Side-chain swaps in a minibinder against a Campylobacter hydrolase

The target was an SGNH/GDSL hydrolase family protein from Campylobacter.

Target sequence: MINKNIVLLGESHFAFKNGITQGILDTGCNCFNLSLGGTPSLQNLYELVRNKKLLKNADLIITGSNTHDIAQYNSLDLFPKSYQVINWLYKELYFLKKKIICFIAPTPQKWLNENCVKYINTLHKKLAARYGFNIIDMNEKHLKSLYKLIQRDEAHDFDFIYERAWKKYSKQY

Starting binder: MDKKEEKLFIKFMDKLNKIMDKFYDKGADVFIEIMEEGGKDAEEKIEKFKIDFHKKKQKIYNKEILKFLDELNKLRKKE

Structure prediction before any mutation:
């Protein structure tokens, strides 16, 4: 897709410098990364609303937030709220009238409730299908090896802590 | 998105992002303290810090999201 505009609406999986953004640049496409690490689907909706002009000019939008949605909606009583928010995002994506790819990241296992993992990943896939979006599910067997080559970090929140800490420490000198 | 809903949502997200910025800043202070203290148990303290930070982050998000969704639902009922 030479000279196409691709917009990323995601979290830390899209923020890695040697990840999907560089792969897109290597194809000769323009990449506009609106992703913010450590954030759930609400942040993607926020960036959508703030950047409507950019998104309306996109040739492709790639979005993903399942891992931090799982972390955010971490008990069964929050599932109705998760539906309300995630469906709101998908509805707004639908109204852009663009090609949408929904990226379903592999889920780290140790601190996430498995019922929440199943619910949220299924919800994202069902909503993508409902609105006619394409799905790339990295939990599929033939894609897992590719994901391991792209990314290794379980807890991306701490990259931002480390960055802030280095800035504070360096200002002391 | 309805213009009234958009305004409410942007205001909410601006507030939430300010809260989270302060929270991450305080997290960096705690991380610096652990690294400056050092010692043989520093790695264990960092792991405990990561767990505690993640739990506190989730609590802040849940509190603010529930407040916002209540306000959003009230706005939608006034149609």
């Amino acid at each position: 897709m030479i000279n196409k505009n691709i917009v990323l609406l995601g979290e830390s999986h899209f923020a890695f410098k040697n990840g999907i953004t560089q792969g897109i640049l290597d194809t000769g496409c323009n990449c506009f990364n609106l992703s913010l690490g450590g954030t759930p689907s609400l942040q993607n909706l926020y960036e959508l609303v703030r950047n409507k002009k950019l998104l309306k000019n996109a040739d492709l939008i790639i979005t993903g937030s399942n891992t931090h949605d799982i972390a955010q909606y971490n008990s069964l009583d929050l599932f109705p709220k998760s539906y309300q928010v995630i469906n709101w995002l998908y509805k707004e994506l639908y109204f852009l009238k663009k090609k949408i790819i929904c990226f379903i990241a592999p889920t780290p296992q140790k601190w996430l409730n498995e019922n929440c993992v199943k619910y949220i990943n299924t919800l994202h896939k069902k909503l993508a299908a409902r609105y006619g979006f394409n799905i790339i599910d990295m939990n599929e067997k033939h894609l897992k090896s590719l994901y391991k080559l792209i990314q290794r970090d379980e807890a991306h929140d701490f990259d931002f802590i480390y960055e802030r800490a280095w800035k504070k420490y360096s200002k002391q000198y | 998105m309805d213009k009234k809903e958009e305004k409410l949502f942007i205001k909410f997200m601006d507030k939430l992002n300010k809260i989270m910025d302060k929270f991450y800043d305080k997290g960096a202070d705690v991380f610096i303290e652990i690294m400056e203290e050092g010692g043989k148990d520093a790695e264990e303290k960092i792991e405990k810090f990561k767990i505690d930070f993640h739990k506190k982050k989730q609590k802040i998000y849940n509190k603010e999201i529930l407040k916002f969704l209540d306000e959003l639902n009230k706005l939608r009922k006034k149609e």

Every structure and outcome here was predicted by computer, and none was measured at the bench.

Round 1. L72F came with a predicted loss in complex formation. In the binder's second helix, leucine and phenylalanine both rested against target W88, so the larger ring found no new partner, while binder M1 lost touch with target L45. The extra bulk may have unsettled this hydrophobic patch, and leucine stayed.

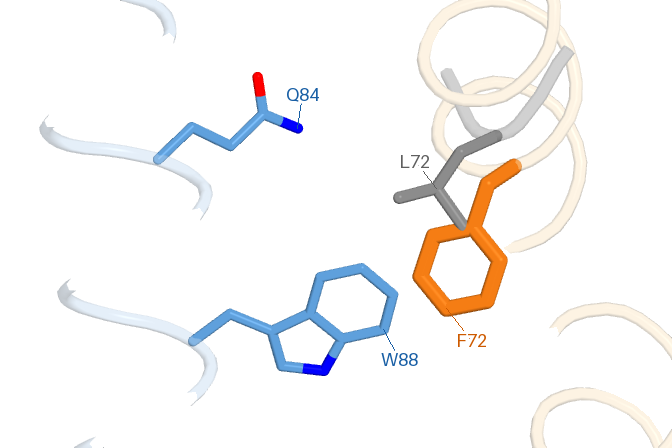
L72F beside target Q84 and W88, with the old side chain gray, the new one orange and target residues blue. These views use one predicted model apiece and draw its polar contacts as dashes; some don't hold up in repeat predictions, and the text doesn't count them.

Round 2. Y24F, in the first helix, seemed to leave predicted affinity higher. Removing the hydroxyl cost a hydrogen bond to target D157, and contact with target I161 faded, but the ring stayed against target F160 and R164. Binder F53 also reached target F160. A purely nonpolar ring may have suited this aromatic neighborhood better, and the variant became the parent sequence.

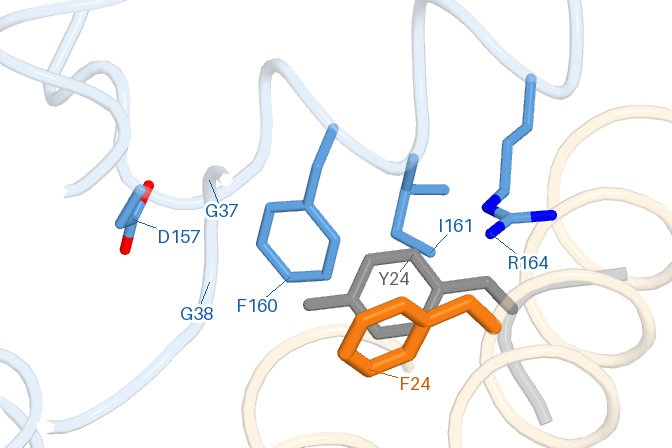
Y24F among target D157, F160, I161 and R164.

Round 3. After N62L, modelled binding was tentatively unchanged. The second-helix asparagine had only grazed target Q72 and L78, whereas leucine settled against the latter. That small hydrophobic contact apparently added little, and the swap was not kept.

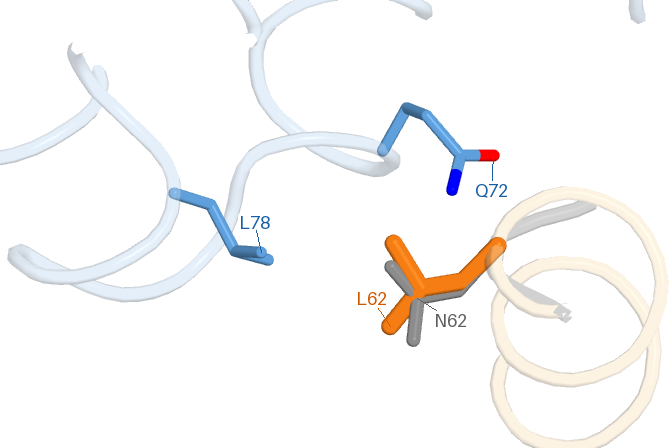
N62L near target Q72 and L78.

Round 4. A28M, N62F and L69V together had no expected effect on affinity. Phenylalanine reached target Q72, Y73 and L78. However, methionine lost alanine's fit against target R164 and A165, and the shorter valine lost leucine's hold on target K81 and V85. Gains and losses may have cancelled, and the parent sequence stood.

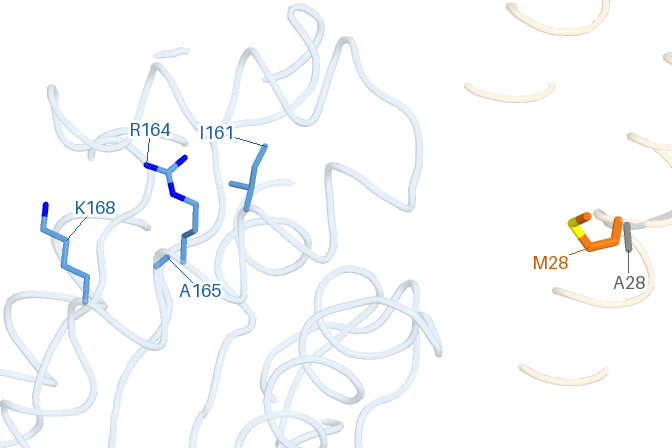
A28M with target I161, R164, A165 and K168.

Round 5. E6R likely left complex formation unaffected, according to the prediction. Reversing this first-helix charge removed a salt bridge to target K52, while contact with target V49 survived. The bridge apparently contributed little, as is common for exposed charge pairs. Glutamate stayed.

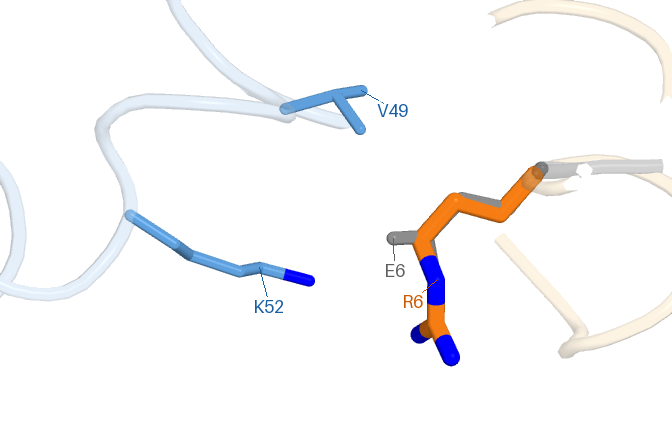
E6R beside target V49 and K52.

Round 6. After F31Y, the binder was predicted to hold the target more tightly than the parent sequence did. Both first-helix rings lay against target Y162 and A165, and the added hydroxyl showed no hydrogen bond to the target. Binder K57 newly touched target F160, but the contacts offered no clear explanation. Y31 was carried forward.

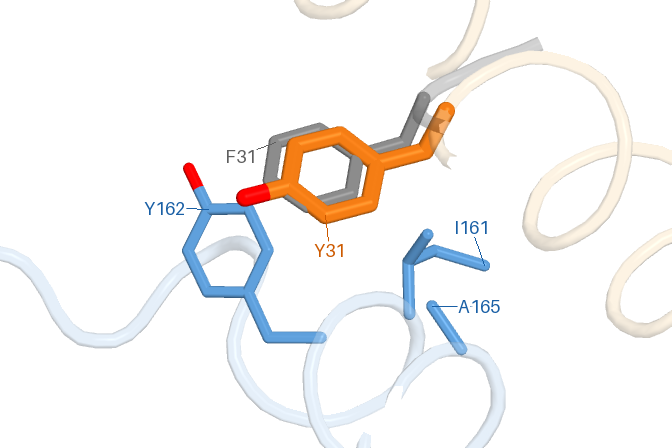
F31Y with target I161, Y162 and A165.

Round 7. The computed consequence of Q58Y for complex formation was a loss. This second-helix glutamine had hydrogen-bonded to target N74 and the backbone of target Q72. Tyrosine traded those bonds for one to target H68, which binder K57 stopped bonding to, and lay against target P40, A71 and Q72. The slim amide probably fitted this polar site better, and it was retained.

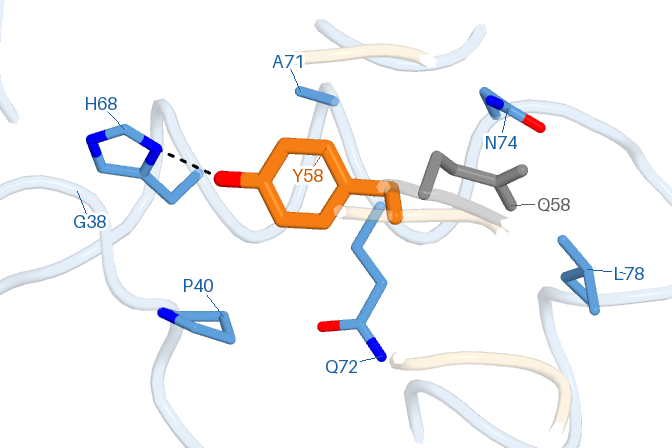
Q58Y among target P40, H68, A71, Q72 and N74.

Round 8. D14E, F49L and Y61S together appeared to raise predicted affinity. Glutamate only brushed target Y46, to which aspartate had hydrogen-bonded, and leucine preserved phenylalanine's contact with target F158. Serine replaced a ring lying against target P40 and Q72 with a hydrogen bond to that glutamine. No swap could be credited individually, and all three entered the parent sequence.

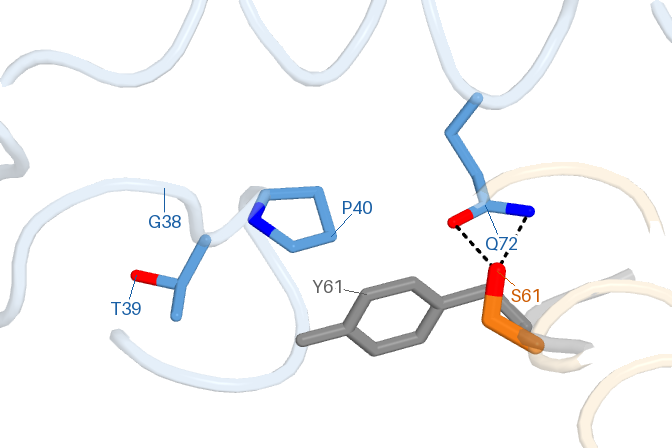
Y61S near target G38, T39, P40 and Q72.

Round 9. With G27V, D29N and Q58Y, modelled binding was tentatively reduced. Valine reached target F158 and I161, but neutral asparagine gave up aspartate's salt bridge to target K168. Tyrosine again exchanged glutamine's hydrogen bonds for one to target H68. Round 7 made tyrosine a suspect, although this combination could not settle the blame. None was kept.

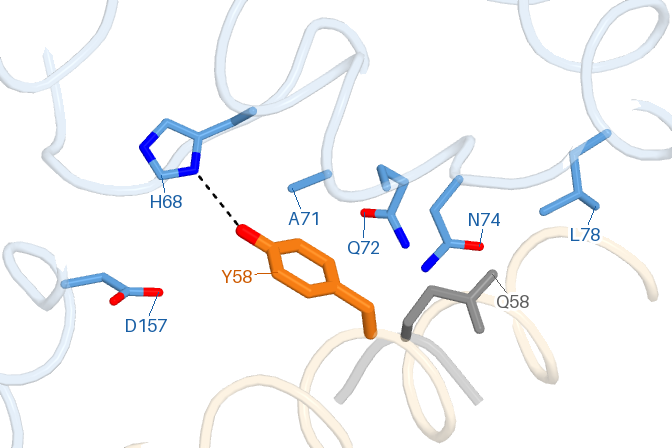
Q58Y with target H68, A71, Q72 and N74.

Round 10. The expected effect of M13L on affinity was strongly detrimental. From the first helix, methionine had spanned target L42, Q43 and Y46, whereas leucine touched only the tyrosine. Farther away, binder D25 lost its salt bridge to target R164. Leucine is similarly hydrophobic, but being shorter and branched, it probably could not fill the same space. Methionine stayed.

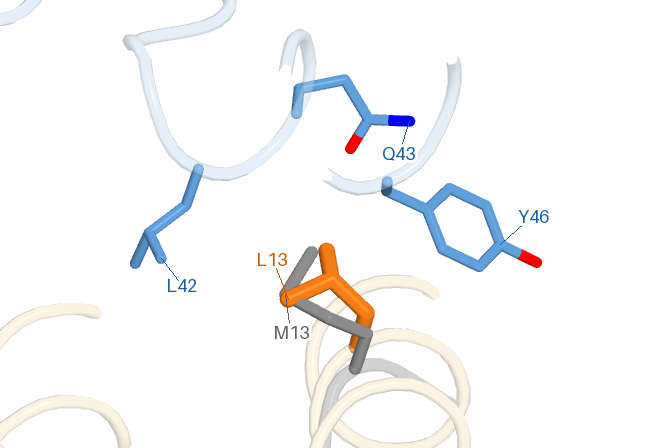
M13L against target L42, Q43 and Y46.

Round 11. Q58Y, now alone on the current parent sequence, likely disfavored complex formation in the model. The ring again bonded to target H68 at the expense of hydrogen bonds to target Q72 and N74. This suggested that tyrosine was enough to account for the loss in round 9, and glutamine remained.

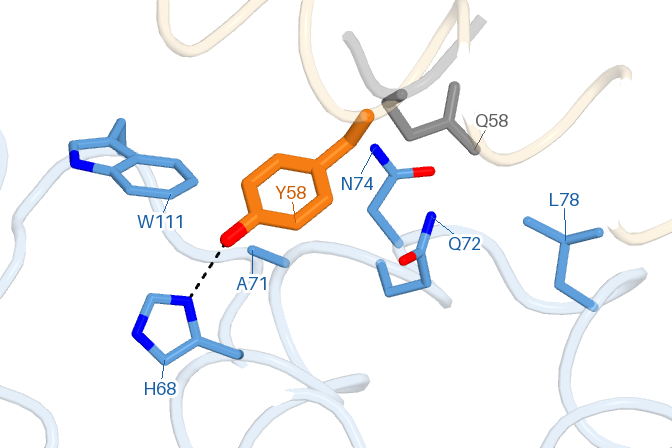
Q58Y beside target H68, A71, Q72, N74 and L78.

Round 12. After E5D, the binder's predicted grip was looser than that of the parent sequence. Glutamate, early in the first helix, had only skimmed target W88, and aspartate made no lasting contact. Binder F12 also lost touch with target L42. Aspartate's lower helix propensity might have mattered, since so faint a direct contact explained little. The swap was dropped.

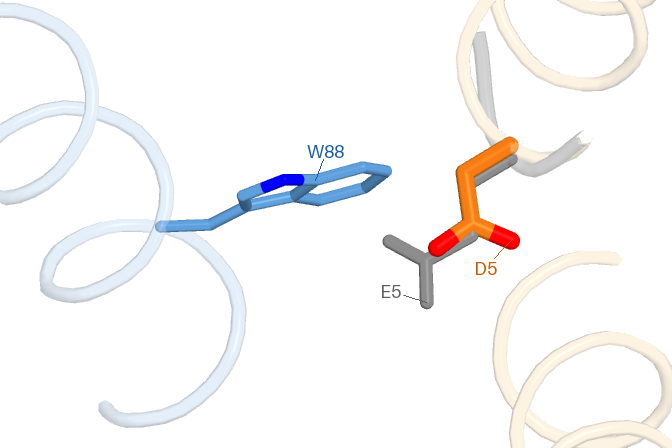
E5D near target W88.

Round 13. F9L, K50R and N62L jointly made no difference to computed complex formation. L9 kept the ring's contacts with target L45, V49 and W88 but lost target L42 and Y46, while binder I10 moved onto that tyrosine, perhaps compensating. R50 preserved lysine's salt bridge to target D157 and contact with target F158, and L62 still touched target L78. The parent sequence stood.

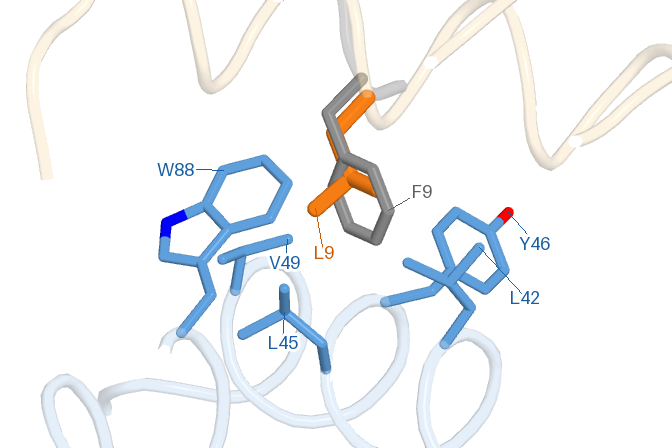
F9L among target L42, L45, Y46, V49 and W88.

Round 14. H54L seemed to leave predicted affinity where it was. The second-helix histidine had touched target W111 and F160 and hydrogen-bonded to the backbone of target D157. Leucine lay against target W111 and D157 without that bond, suggesting that nonpolar contact could substitute for it. Histidine was retained.

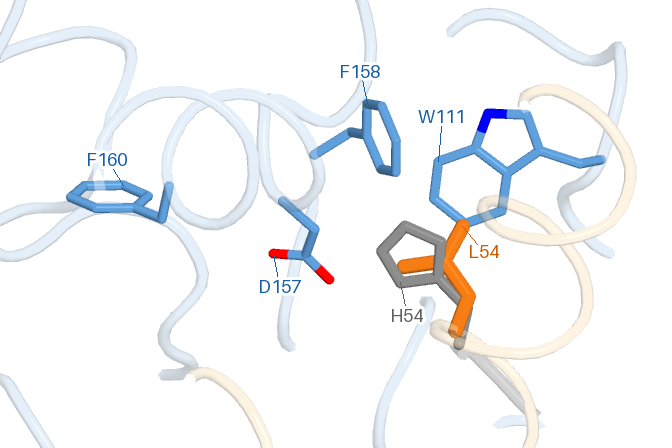
H54L with target W111, D157, F158 and F160.

Round 15. Following N17H, K50R and N62L, modelled binding was tentatively unchanged. Where asparagine had hardly reached target Q43 and Y46, histidine hydrogen-bonded to the first and leaned on the second. Binder M13 lost its contact with target Q43, possibly offsetting this. R50 and L62 preserved their predecessors' contacts, and none of the swaps was adopted.

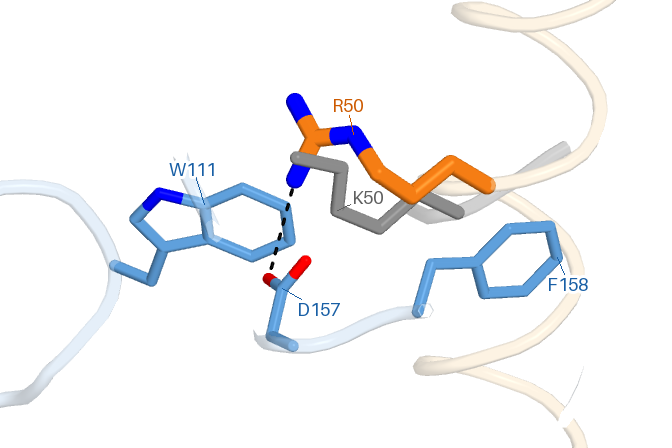
K50R near target W111, D157 and F158.

Round 16. For G27V alone, no effect on affinity was expected. Valine extended from the first helix to target F158 and I161, where glycine had made almost no contact. Meanwhile binder K50 lost its salt bridge to target D157, and binder F53 lost touch with target F160. Filling the gap may simply have displaced neighbors, so glycine stayed.

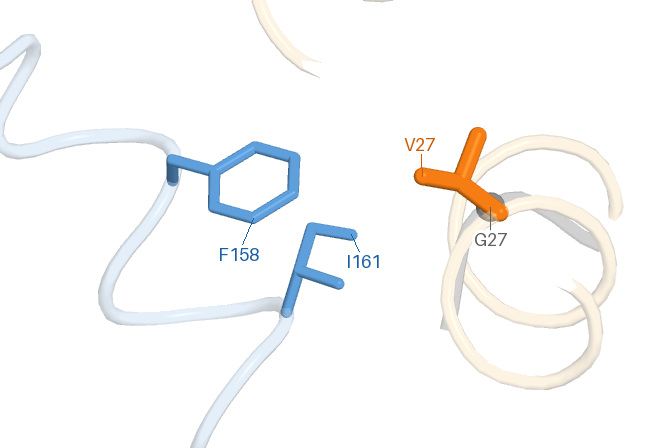
G27V beside target F158 and I161.

The best design was the parent sequence established in round 8, carrying D14E, Y24F, F31Y, F49L and Y61S. It was predicted to bind far better than the starting binder, with a confidently modelled interface.

Final binder: MDKKEEKLFIKFMEKLNKIMDKFFDKGADVYIEIMEEGGKDAEEKIEKLKIDFHKKKQKISNKEILKFLDELNKLRKKE

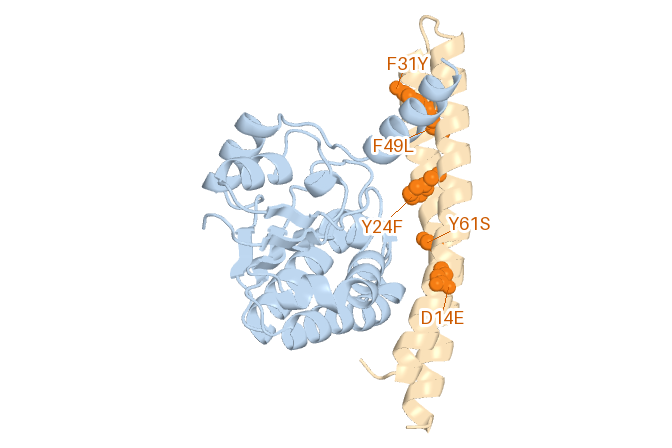
The final complex, with the target pale blue, the binder pale orange and side chains that differ from the start as orange spheres.

The predictions favored a binder covering two largely hydrophobic patches on this target. At the patch around target L42, Y46, V49 and W88, they favored long, flexible methionine at binder position 13, where leucine was especially costly, and leucine over phenylalanine at 72. Binder F9 also covered this patch, although leucine was tolerated there in combination. Nearby, glutamate was preferred to aspartate at binder position 5.

At the patch running from target F158 to A165, the predictions favored phenylalanine at binder position 24 and tyrosine at 31, with binder F53 alongside. The value of a hydroxyl thus depended on its site. Between the patches, target Q72 and N74 were best met by glutamine at binder position 58, where tyrosine should be avoided. Serine at 61, glutamate at 14 and leucine at 49 were supported only as a set. Added hydrophobic contact at binder positions 27 and 62 brought no predicted benefit, so the fit of a side chain appeared to matter more than how much of the target it touched.